# Designing a Minibinder Against an mRNA Interferase

A surface that mixes charged and nonpolar groups poses a chemical problem: a binder must cover the nonpolar parts without depriving the charged ones of water or a polar partner. The site considered here, on an mRNA interferase from unclassified Candidatus Gracilibacteria, is such a surface. All structures and the direction of each binding change came from computation, and none was checked by experiment.

Target sequence (possibly one domain of the protein): MFQKYDLVYVNLNPKKGHTQAGIRPCVVIQNNLFNSKSATLVVIPLTSNLKKPFPSEFIIKSSKENGLKEDSRFLGTQIITIDKDFIVEKIGELEKIYYKEVKNAIKITLDLDDDF

Starting binder, 88 residues: GRAARRRKGRRIVRRLARTSNARFLARLFKSDDLDPRDVRAFKRAFRRGDLFGVIRLLRAFVRSPGIRELIRAYLRQLIAKLERKLAQ

Backbone model:
Amino acid sequence: MFQKYDLVYVNLNPKKGHTQAGIRPCVVIQNNLFNSKSATLVVIPLTSNLKKPFPSEFIIKSSKENGLKEDSRFLGTQIITIDKDFIVEKIGELEKIYYKEVKNAIKITLDLDDDF
Amino acid sequence: GRAARRRKGRRIVRRLARTSNARFLARLFKSDDLDPRDVRAFKRAFRRGDLFGVIRLLRAFVRSPGIRELIRAYLRQLIAKLERKLAQ
Repeated sequence: MFQKYDLVYVNLNPKKGHTQAGIRPCVVIQNNLFNSKSATLVVIPLTSNLKKPFPSEFIIKSSKENGLKEDSRFLGTQIITIDKDFIVEKIGELEKIYYKEVKNAIKITLDLDDDF
Repeated sequence: GRAARRRKGRRIVRRLARTSNARFLARLFKSDDLDPRDVRAFKRAFRRGDLFGVIRLLRAFVRSPGIRELIRAYLRQLIAKLERKLAQ
């Protein structure tokens, strides 16, 4: 059963991609209330391309806890709904030190503080 | 008057400081894409609640040749939000 802040590998191009480029680590961002009841999950993918991050992005350091093979950039603008059937495996859990960064990236992406 | 406008500007900057926009700016300042003198001036204006200084420095950041166009667009949007709040 998948939970918010799980690290999972997802086949993001199931109809076209059979290469490693189509399978990406992603962070589950969906509310746990929906995770057991929905056929889909909302995720945000990561990339090992460590270009200078936009402020909607940040670097996650690889660790045993999160299961990443290498340091990765959180692509906060790529909020994606996926079919659970395209999840390859859970590889770990995101550390709490990143939770504010995830929240901030989503807020920036969706302009959720536009009414201050 | 003048004192009332300064109080309003301080309130707007305090509200801005509590939003994800402030974290966006903090991360942008770490990227070295901006003139460090302008970044220091912005931080001073922000601490003082000087809304006019904040807007002036955001405009300077918009003109920076080193930032990516998506960041430039974000800064323009933020400036527009601040100007609208000041006009209300």

Each trial altered the best design so far, called the reference, and was compared with it. The starting design, which the model could not place reliably on the target, was the first reference.

## Trial 1: Phe24→Asp

Binder Phe24, in helix 2, had no assignable contacts because the starting pose was uncertain. With aspartate there, the design was less likely to bind, by the model, and was discarded. Its placement remained uncertain, so no contact explained the cost of trading an aromatic ring for a charge.

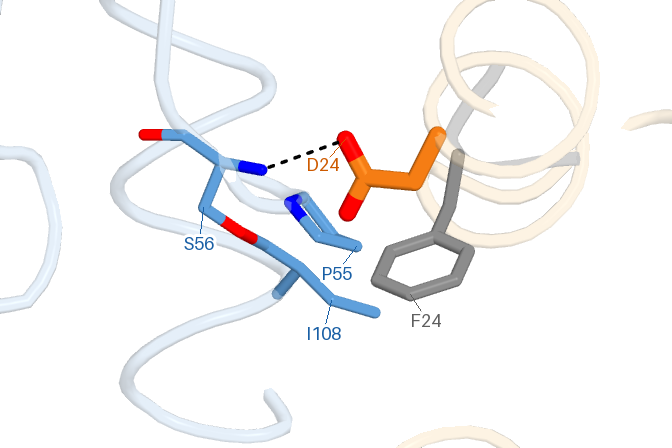
Phe24→Asp near target Pro55, Ser56 and Ile108, with the old side chain in gray, the new one in orange and target residues in blue. Each close-up shows one of several predicted models, with close polar atoms joined by dashes; the discussion ignores those that don't recur across predictions.

## Trial 2: Leu16→Ile, Arg27→Ser, Gln77→Met

These substitutions fell in binder helices 1, 2 and 5, respectively, where no contacts could yet be assigned. Computed binding went down, and the starting design remained the reference. The variant also lacked a dependable pose, leaving the cause unknown.

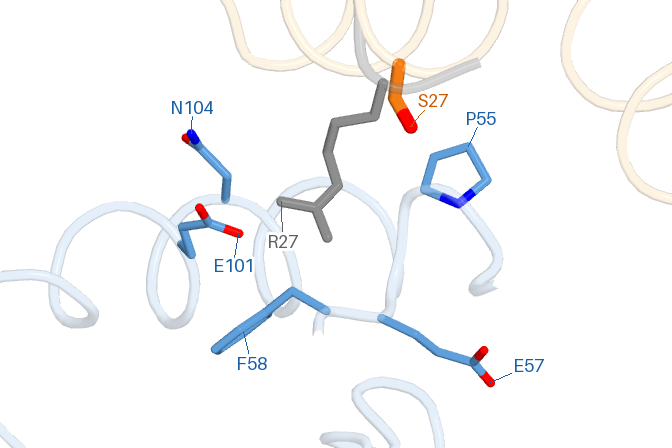
Arg27→Ser near target Pro55, Glu57, Phe58, Glu101 and Asn104.

## Trial 3: Arg23→Tyr, Pro65→Ser, Lys81→Arg

Binder Arg23 lay in helix 2, Pro65 in a loop and Lys81 in helix 5, all without known partners. Computed binding went up sharply, and all three substitutions entered the reference.

The binder now had a defined pose. Tyr23 rested against target Glu101, Asn104 and Ile108. Arg81 formed a salt bridge with target Asp111 and lay against Asp114, while Ser65 made no lasting contact. A broad ring on the target helix and a guanidinium group beside the acidic tail both seemed well suited, but their contributions could not be separated.

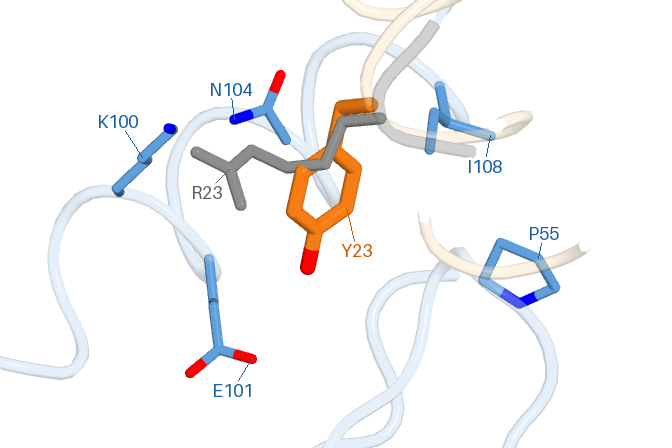
Arg23→Tyr near target Pro55, Lys100, Glu101, Asn104 and Ile108.

## Trial 4: Gln77→Ile

Gln77, in binder helix 5, only grazed target Asp111. Isoleucine was expected to hurt binding greatly and was rejected. It made no persistent target contact. A polar side chain may be preferable beside the carboxylate, but so faint a contact did not explain so large a loss.

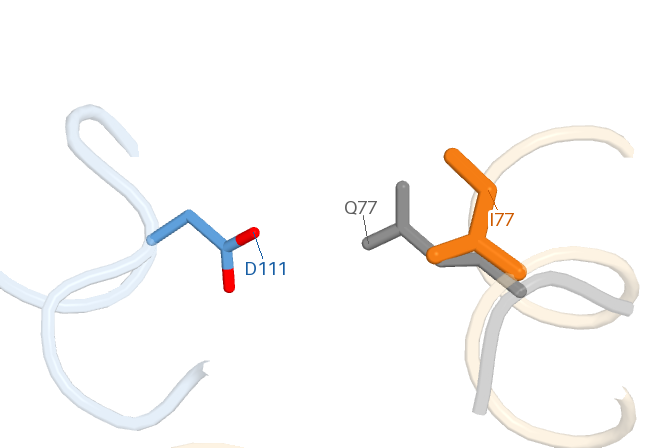
Gln77→Ile near target Asp111.

## Trial 5: Tyr23→Val

The ring of binder Tyr23 spanned target Glu101, Asn104 and Ile108. The valine variant was less likely to bind, by the model, so tyrosine stayed.

Val23 reached only Asn104. Nearby, binder Arg27 exchanged its hydrogen bond to the backbone of target Glu57 for one to the backbone of Pro55, and gained a salt bridge with Glu101. This rearrangement apparently could not compensate for the surface that the shorter side chain left uncovered.

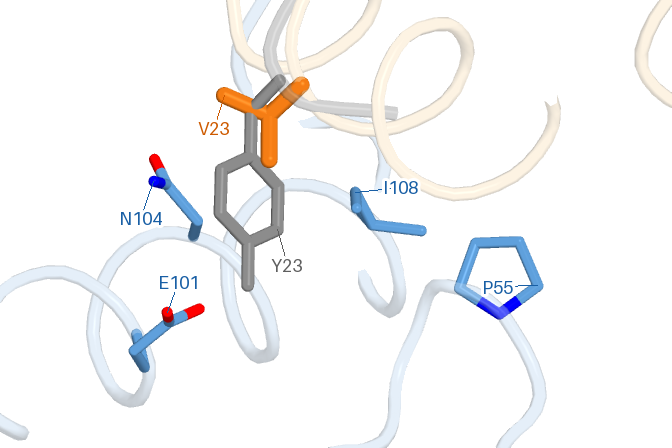
Tyr23→Val near target Pro55, Glu101, Asn104 and Ile108.

## Trial 6: Thr19→Arg

Binder Thr19, in the loop before helix 2, sat against target Asp113 and Phe116. On its replacement by arginine, computed binding fell steeply, and the reference was unchanged.

Arg19 kept both neighbors and added a salt bridge with Asp113, so the contacts did not account for the result. The loop may need a compact residue to hold its shape.

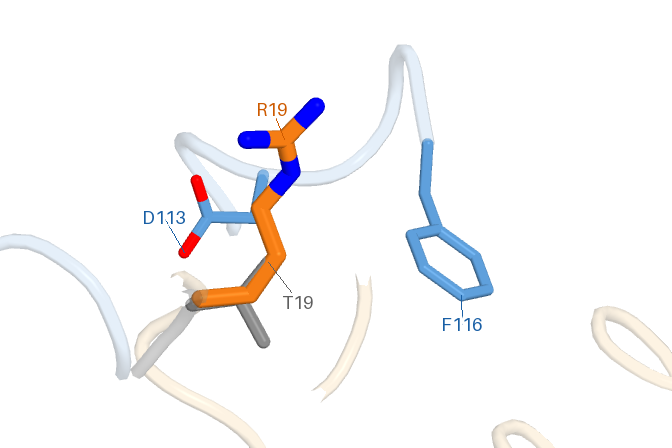
Thr19→Arg near target Asp113 and Phe116.

## Trial 7: Leu82→Ile

Leu82, in binder helix 5, leaned on the ring of target Phe116. Isoleucine left computed binding essentially unchanged, and leucine was retained.

Ile82 met the same ring, suggesting that either aliphatic shape served. Elsewhere, binder Arg68 gained a hydrogen bond to the backbone of target Pro53, and binder Lys85 a salt bridge with target Asp115, without evident net benefit.

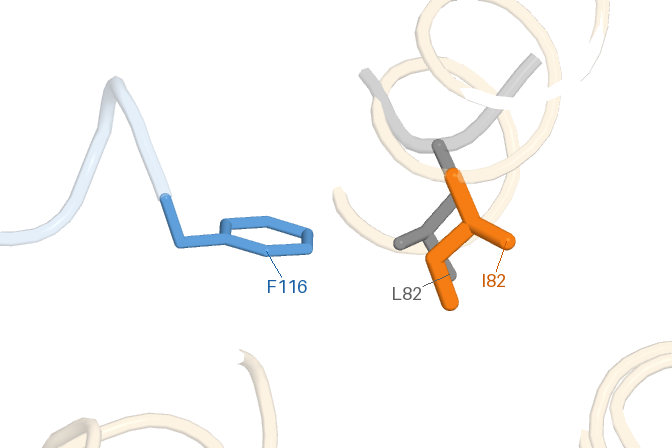
Leu82→Ile near target Phe116.

## Trial 8: Ser20→Ala, Phe24→Tyr, Arg81→Lys

Ser20, at the start of binder helix 2, touched target Lys107 and hydrogen-bonded to Asp113 through both backbone and side chain. Binder Phe24 lay against target Phe54, Pro55 and Ile108, while Arg81 paired with Asp111 and touched Asp114. Together the substitutions were expected to hurt considerably, and none was kept.

Ala20 retained the backbone bond and touched Asn104, Lys107 and Ile108, but had no hydroxyl to offer Asp113. Tyr24 lost Phe54, and Lys81 kept the salt bridge but lost Asp114. Any of these losses could have contributed.

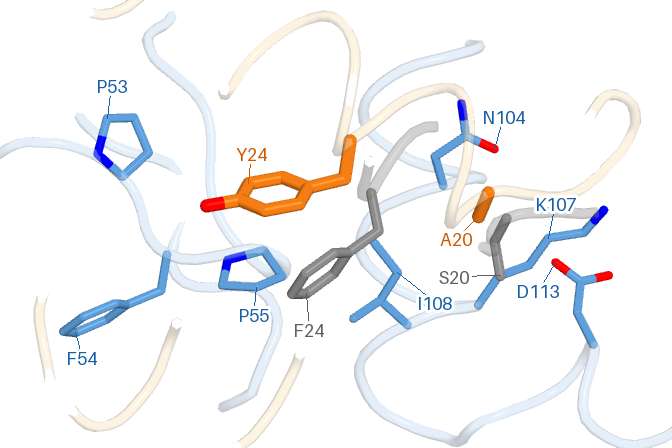
Ser20→Ala and Phe24→Tyr near target Pro53, Phe54, Pro55, Asn104, Lys107, Ile108 and Asp113.

## Trial 9: Asn21→His

Asn21, in binder helix 2, made only glancing contact with target Asp113 and Phe116. Histidine made the design more likely to bind, by the model, and was carried forward.

His21 hydrogen-bonded to the backbone of Asp113 and settled against Phe116. Imidazole is both flat and polar, which probably suited a spot where an aromatic ring adjoined exposed backbone.

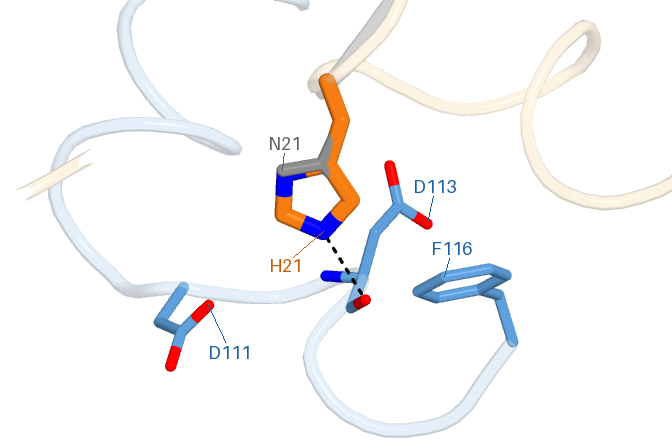
Asn21→His near target Asp111, Asp113 and Phe116.

## Trial 10: Ser20→Arg

Binder Ser20 held target Asp113 through its hydroxyl and backbone, next to Lys107. With arginine, computed binding dropped heavily, and the variant was set aside.

The model could no longer position the binder with confidence. Although arginine complements aspartate in charge, it probably could not reproduce serine's close hydrogen-bond geometry, and it may have crowded or repelled Lys107.

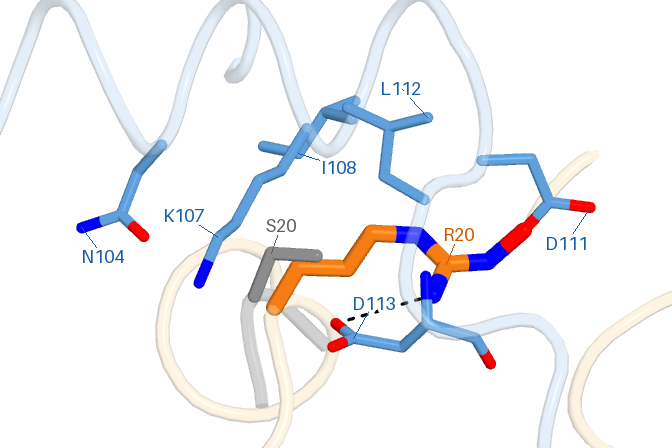
Ser20→Arg near target Asn104, Lys107, Ile108, Asp111, Leu112 and Asp113.

## Trial 11: Arg15→Gln, Asp33→Asn, Tyr74→Arg

Arg15, in binder helix 1, flanked target Phe116. The binder's loop residue Asp33 formed a salt bridge with target Lys52, and Tyr74, in helix 5, brushed Ile108. The variant was much less likely to bind, by the model, and was dropped.

Gln15 still touched Phe116, and Arg74 paired with Asp111, but neutral Asn33 lost its partner. Binder Ser31 gained a backbone hydrogen bond to Lys52, Ile71 reached Pro55, and Arg68 came close to the like-charged Lys52. Poorer electrostatics around that lysine was a plausible cause, though not an isolated one.

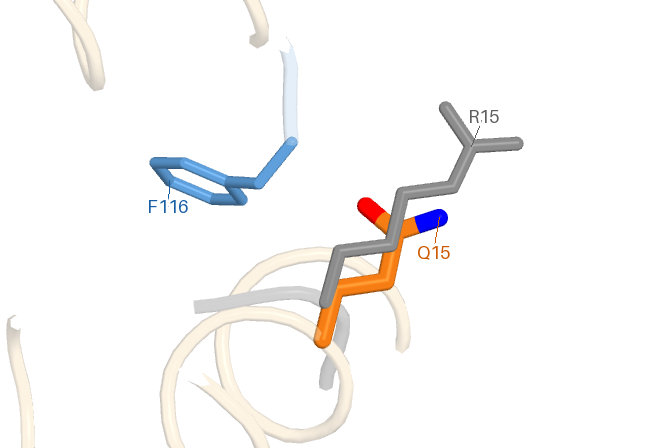
Arg15→Gln near target Phe116.

## Trial 12: Ile12→Phe, Phe24→Tyr, Arg68→Ile

Ile12, in binder helix 1, just reached target Phe116. In this reference, binder Phe24 covered Pro55 and Ile108, and the loop residue Arg68 lay against Phe54. Computed binding went down markedly, so the reference stood.

Phe12 made no stable contact, while Tyr24 and Ile68 kept their predecessors' partners. Helix 2 seemed to shift: Ser20 gained target Asn104 and Ile108, Tyr23 traded Ile108 for Lys100, and Arg27 lost Pro55. Tyr24 had also appeared in trial 8, casting suspicion on its hydroxyl beside nonpolar residues, but it was never tested alone.

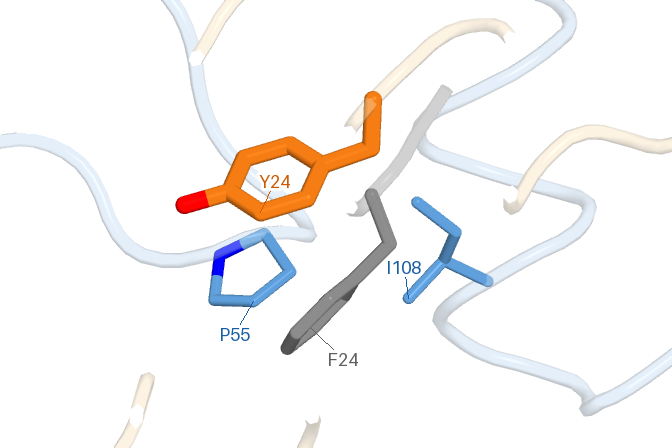
Phe24→Tyr near target Pro55 and Ile108.

## Trial 13: Ser20→Glu

Binder Ser20 touched target Lys107 and was hydrogen-bonded to Asp113. Glutamate was expected to hurt severely and was not adopted.

Glu20 contacted Lys107, Ile108 and Asp113 and hydrogen-bonded to the Asp113 backbone, but brought its negative charge near Asp111 and Asp113. Binder His21 lost its own bond to that backbone, while Ile71 gained target Pro55. Repulsion probably compounded the loss of serine's hydrogen bonds.

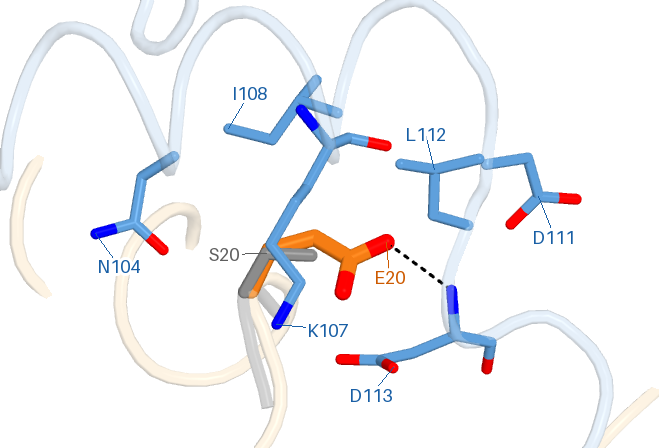
Ser20→Glu near target Asn104, Lys107, Ile108, Asp111, Leu112 and Asp113.

## Trial 14: Asp33→Arg, Gln77→Pro, Arg81→Gln

Binder Asp33 paired with target Lys52. In helix 5, Gln77 skimmed Asp111, and Arg81 formed a salt bridge with it while touching Asp114. This combination was far less likely to bind, by the model, and was rejected.

Both salt bridges disappeared. Arg33 and Pro77 found no steady partners, and Gln81 instead touched Phe116 and hydrogen-bonded to the Asp114 backbone. Binder Ser31 again bonded to Lys52, and Arg68 again approached its positive charge. Proline may also have distorted helix 5, so several explanations remained open.

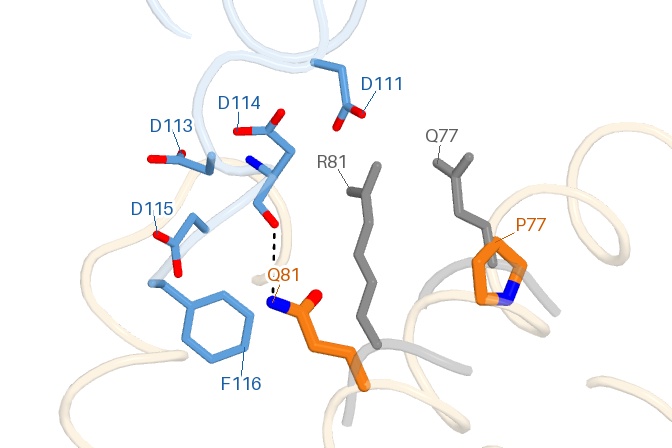
Arg81→Gln and Gln77→Pro near target Asp111, Asp113, Asp114, Asp115 and Phe116.

## Trial 15: Ile12→Arg, Leu57→Gly, Ile71→Ala

Binder Ile12 made marginal contact with target Phe116, whereas Leu57 in helix 4 and Ile71 in helix 5 had no regular target partners. Computed binding went up, and this variant became the reference.

Arg12 lay against Phe116 and hydrogen-bonded to its backbone, roles that binder Lys85 gave up. Gly57 made no steady contact, and Ala71 lightly touched target Phe54. Arginine's long, positively charged side chain plausibly suited the aromatic end of an acidic tail, but the gain belonged to the set as a whole.

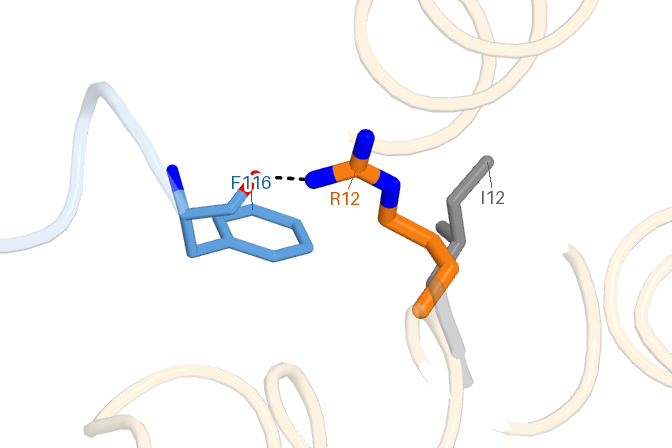
Ile12→Arg near target Phe116.

## Trial 16: Ser20→Pro

Beside target Lys107, binder Ser20 still bonded to Asp113 through its backbone and side chain. Proline sent computed binding down a long way, and serine was kept.

Pro20 touched both target residues but, having neither a backbone NH nor a hydroxyl, made neither bond. Binder His21 moved from Asp113 to Asp114, and Lys85 lost its salt bridge with Asp115. New salt bridges from Arg27 to Glu101 and from Arg81 to Asp114 apparently did not compensate.

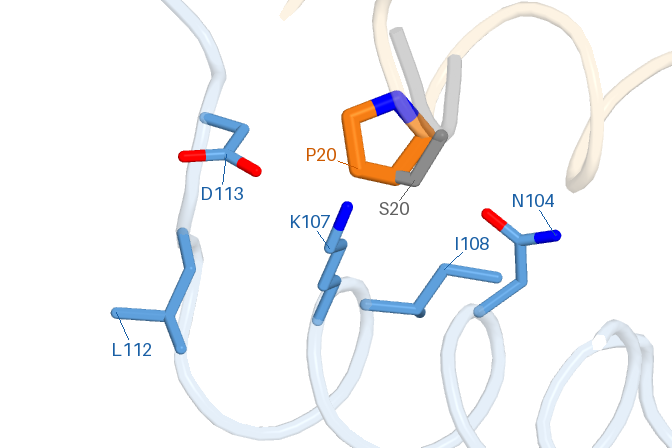
Ser20→Pro near target Asn104, Lys107, Ile108, Leu112 and Asp113.

## The final design

The best design came from trial 15 and carried Ile12→Arg, Asn21→His, Arg23→Tyr, Leu57→Gly, Pro65→Ser, Ile71→Ala and Lys81→Arg. By the model, it was far more likely to bind than the start, and its interface was confidently placed.

Final sequence: GRAARRRKGRRRVRRLARTSHAYFLARLFKSDDLDPRDVRAFKRAFRRGDLFGVIRGLRAFVRSSGIRELARAYLRQLIARLERKLAQ

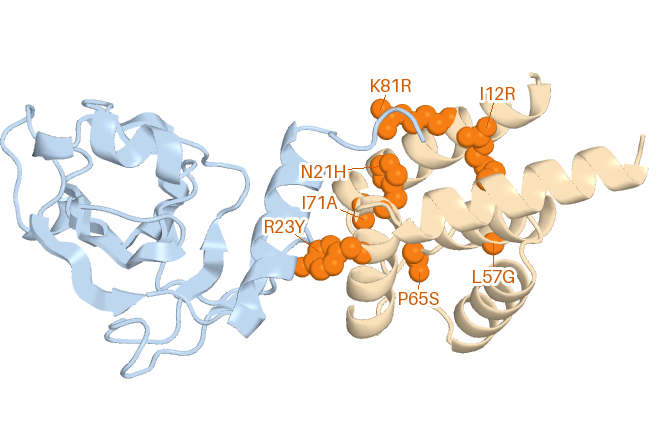
The final complex, with the target in pale blue, the binder in pale orange and side chains that differ from the start as orange spheres.

## What the predictions favored

At the target's acidic tail, the predictions favored precise hydrogen bonding. Binder Ser20 and His21 held Asp113, and serine's small hydroxyl side chain appeared especially hard to replace. The tail's last residue, Phe116, was surrounded by binder Arg12, Arg15, Leu16, Thr19, His21, Leu78 and Leu82, with isoleucine equally acceptable at 82.

On the neighboring surface, the favored designs used aromatic rings: binder Tyr23 across target Glu101, Asn104 and Ile108, and Phe24 against Phe54, Pro55 and Ile108. Binder Arg68 and Leu70 also covered Phe54, while Arg27 met Pro55 and the Glu57 backbone. Complementary charges completed the interface, pairing binder Arg81 with target Asp111, Lys85 with Asp115, and Asp33 with Lys52.

The clearest substitutions to avoid were arginine, glutamate or proline at binder position 20, arginine at 19, valine at 23, aspartate at 24 and isoleucine at 77. Alanine at 20, tyrosine at 24 and loss of charge pairing at 33 or 81 were disfavored only in combinations. Throughout, the predictions favored side chains that fitted their local surroundings, and an added salt bridge was no guarantee of better computed binding.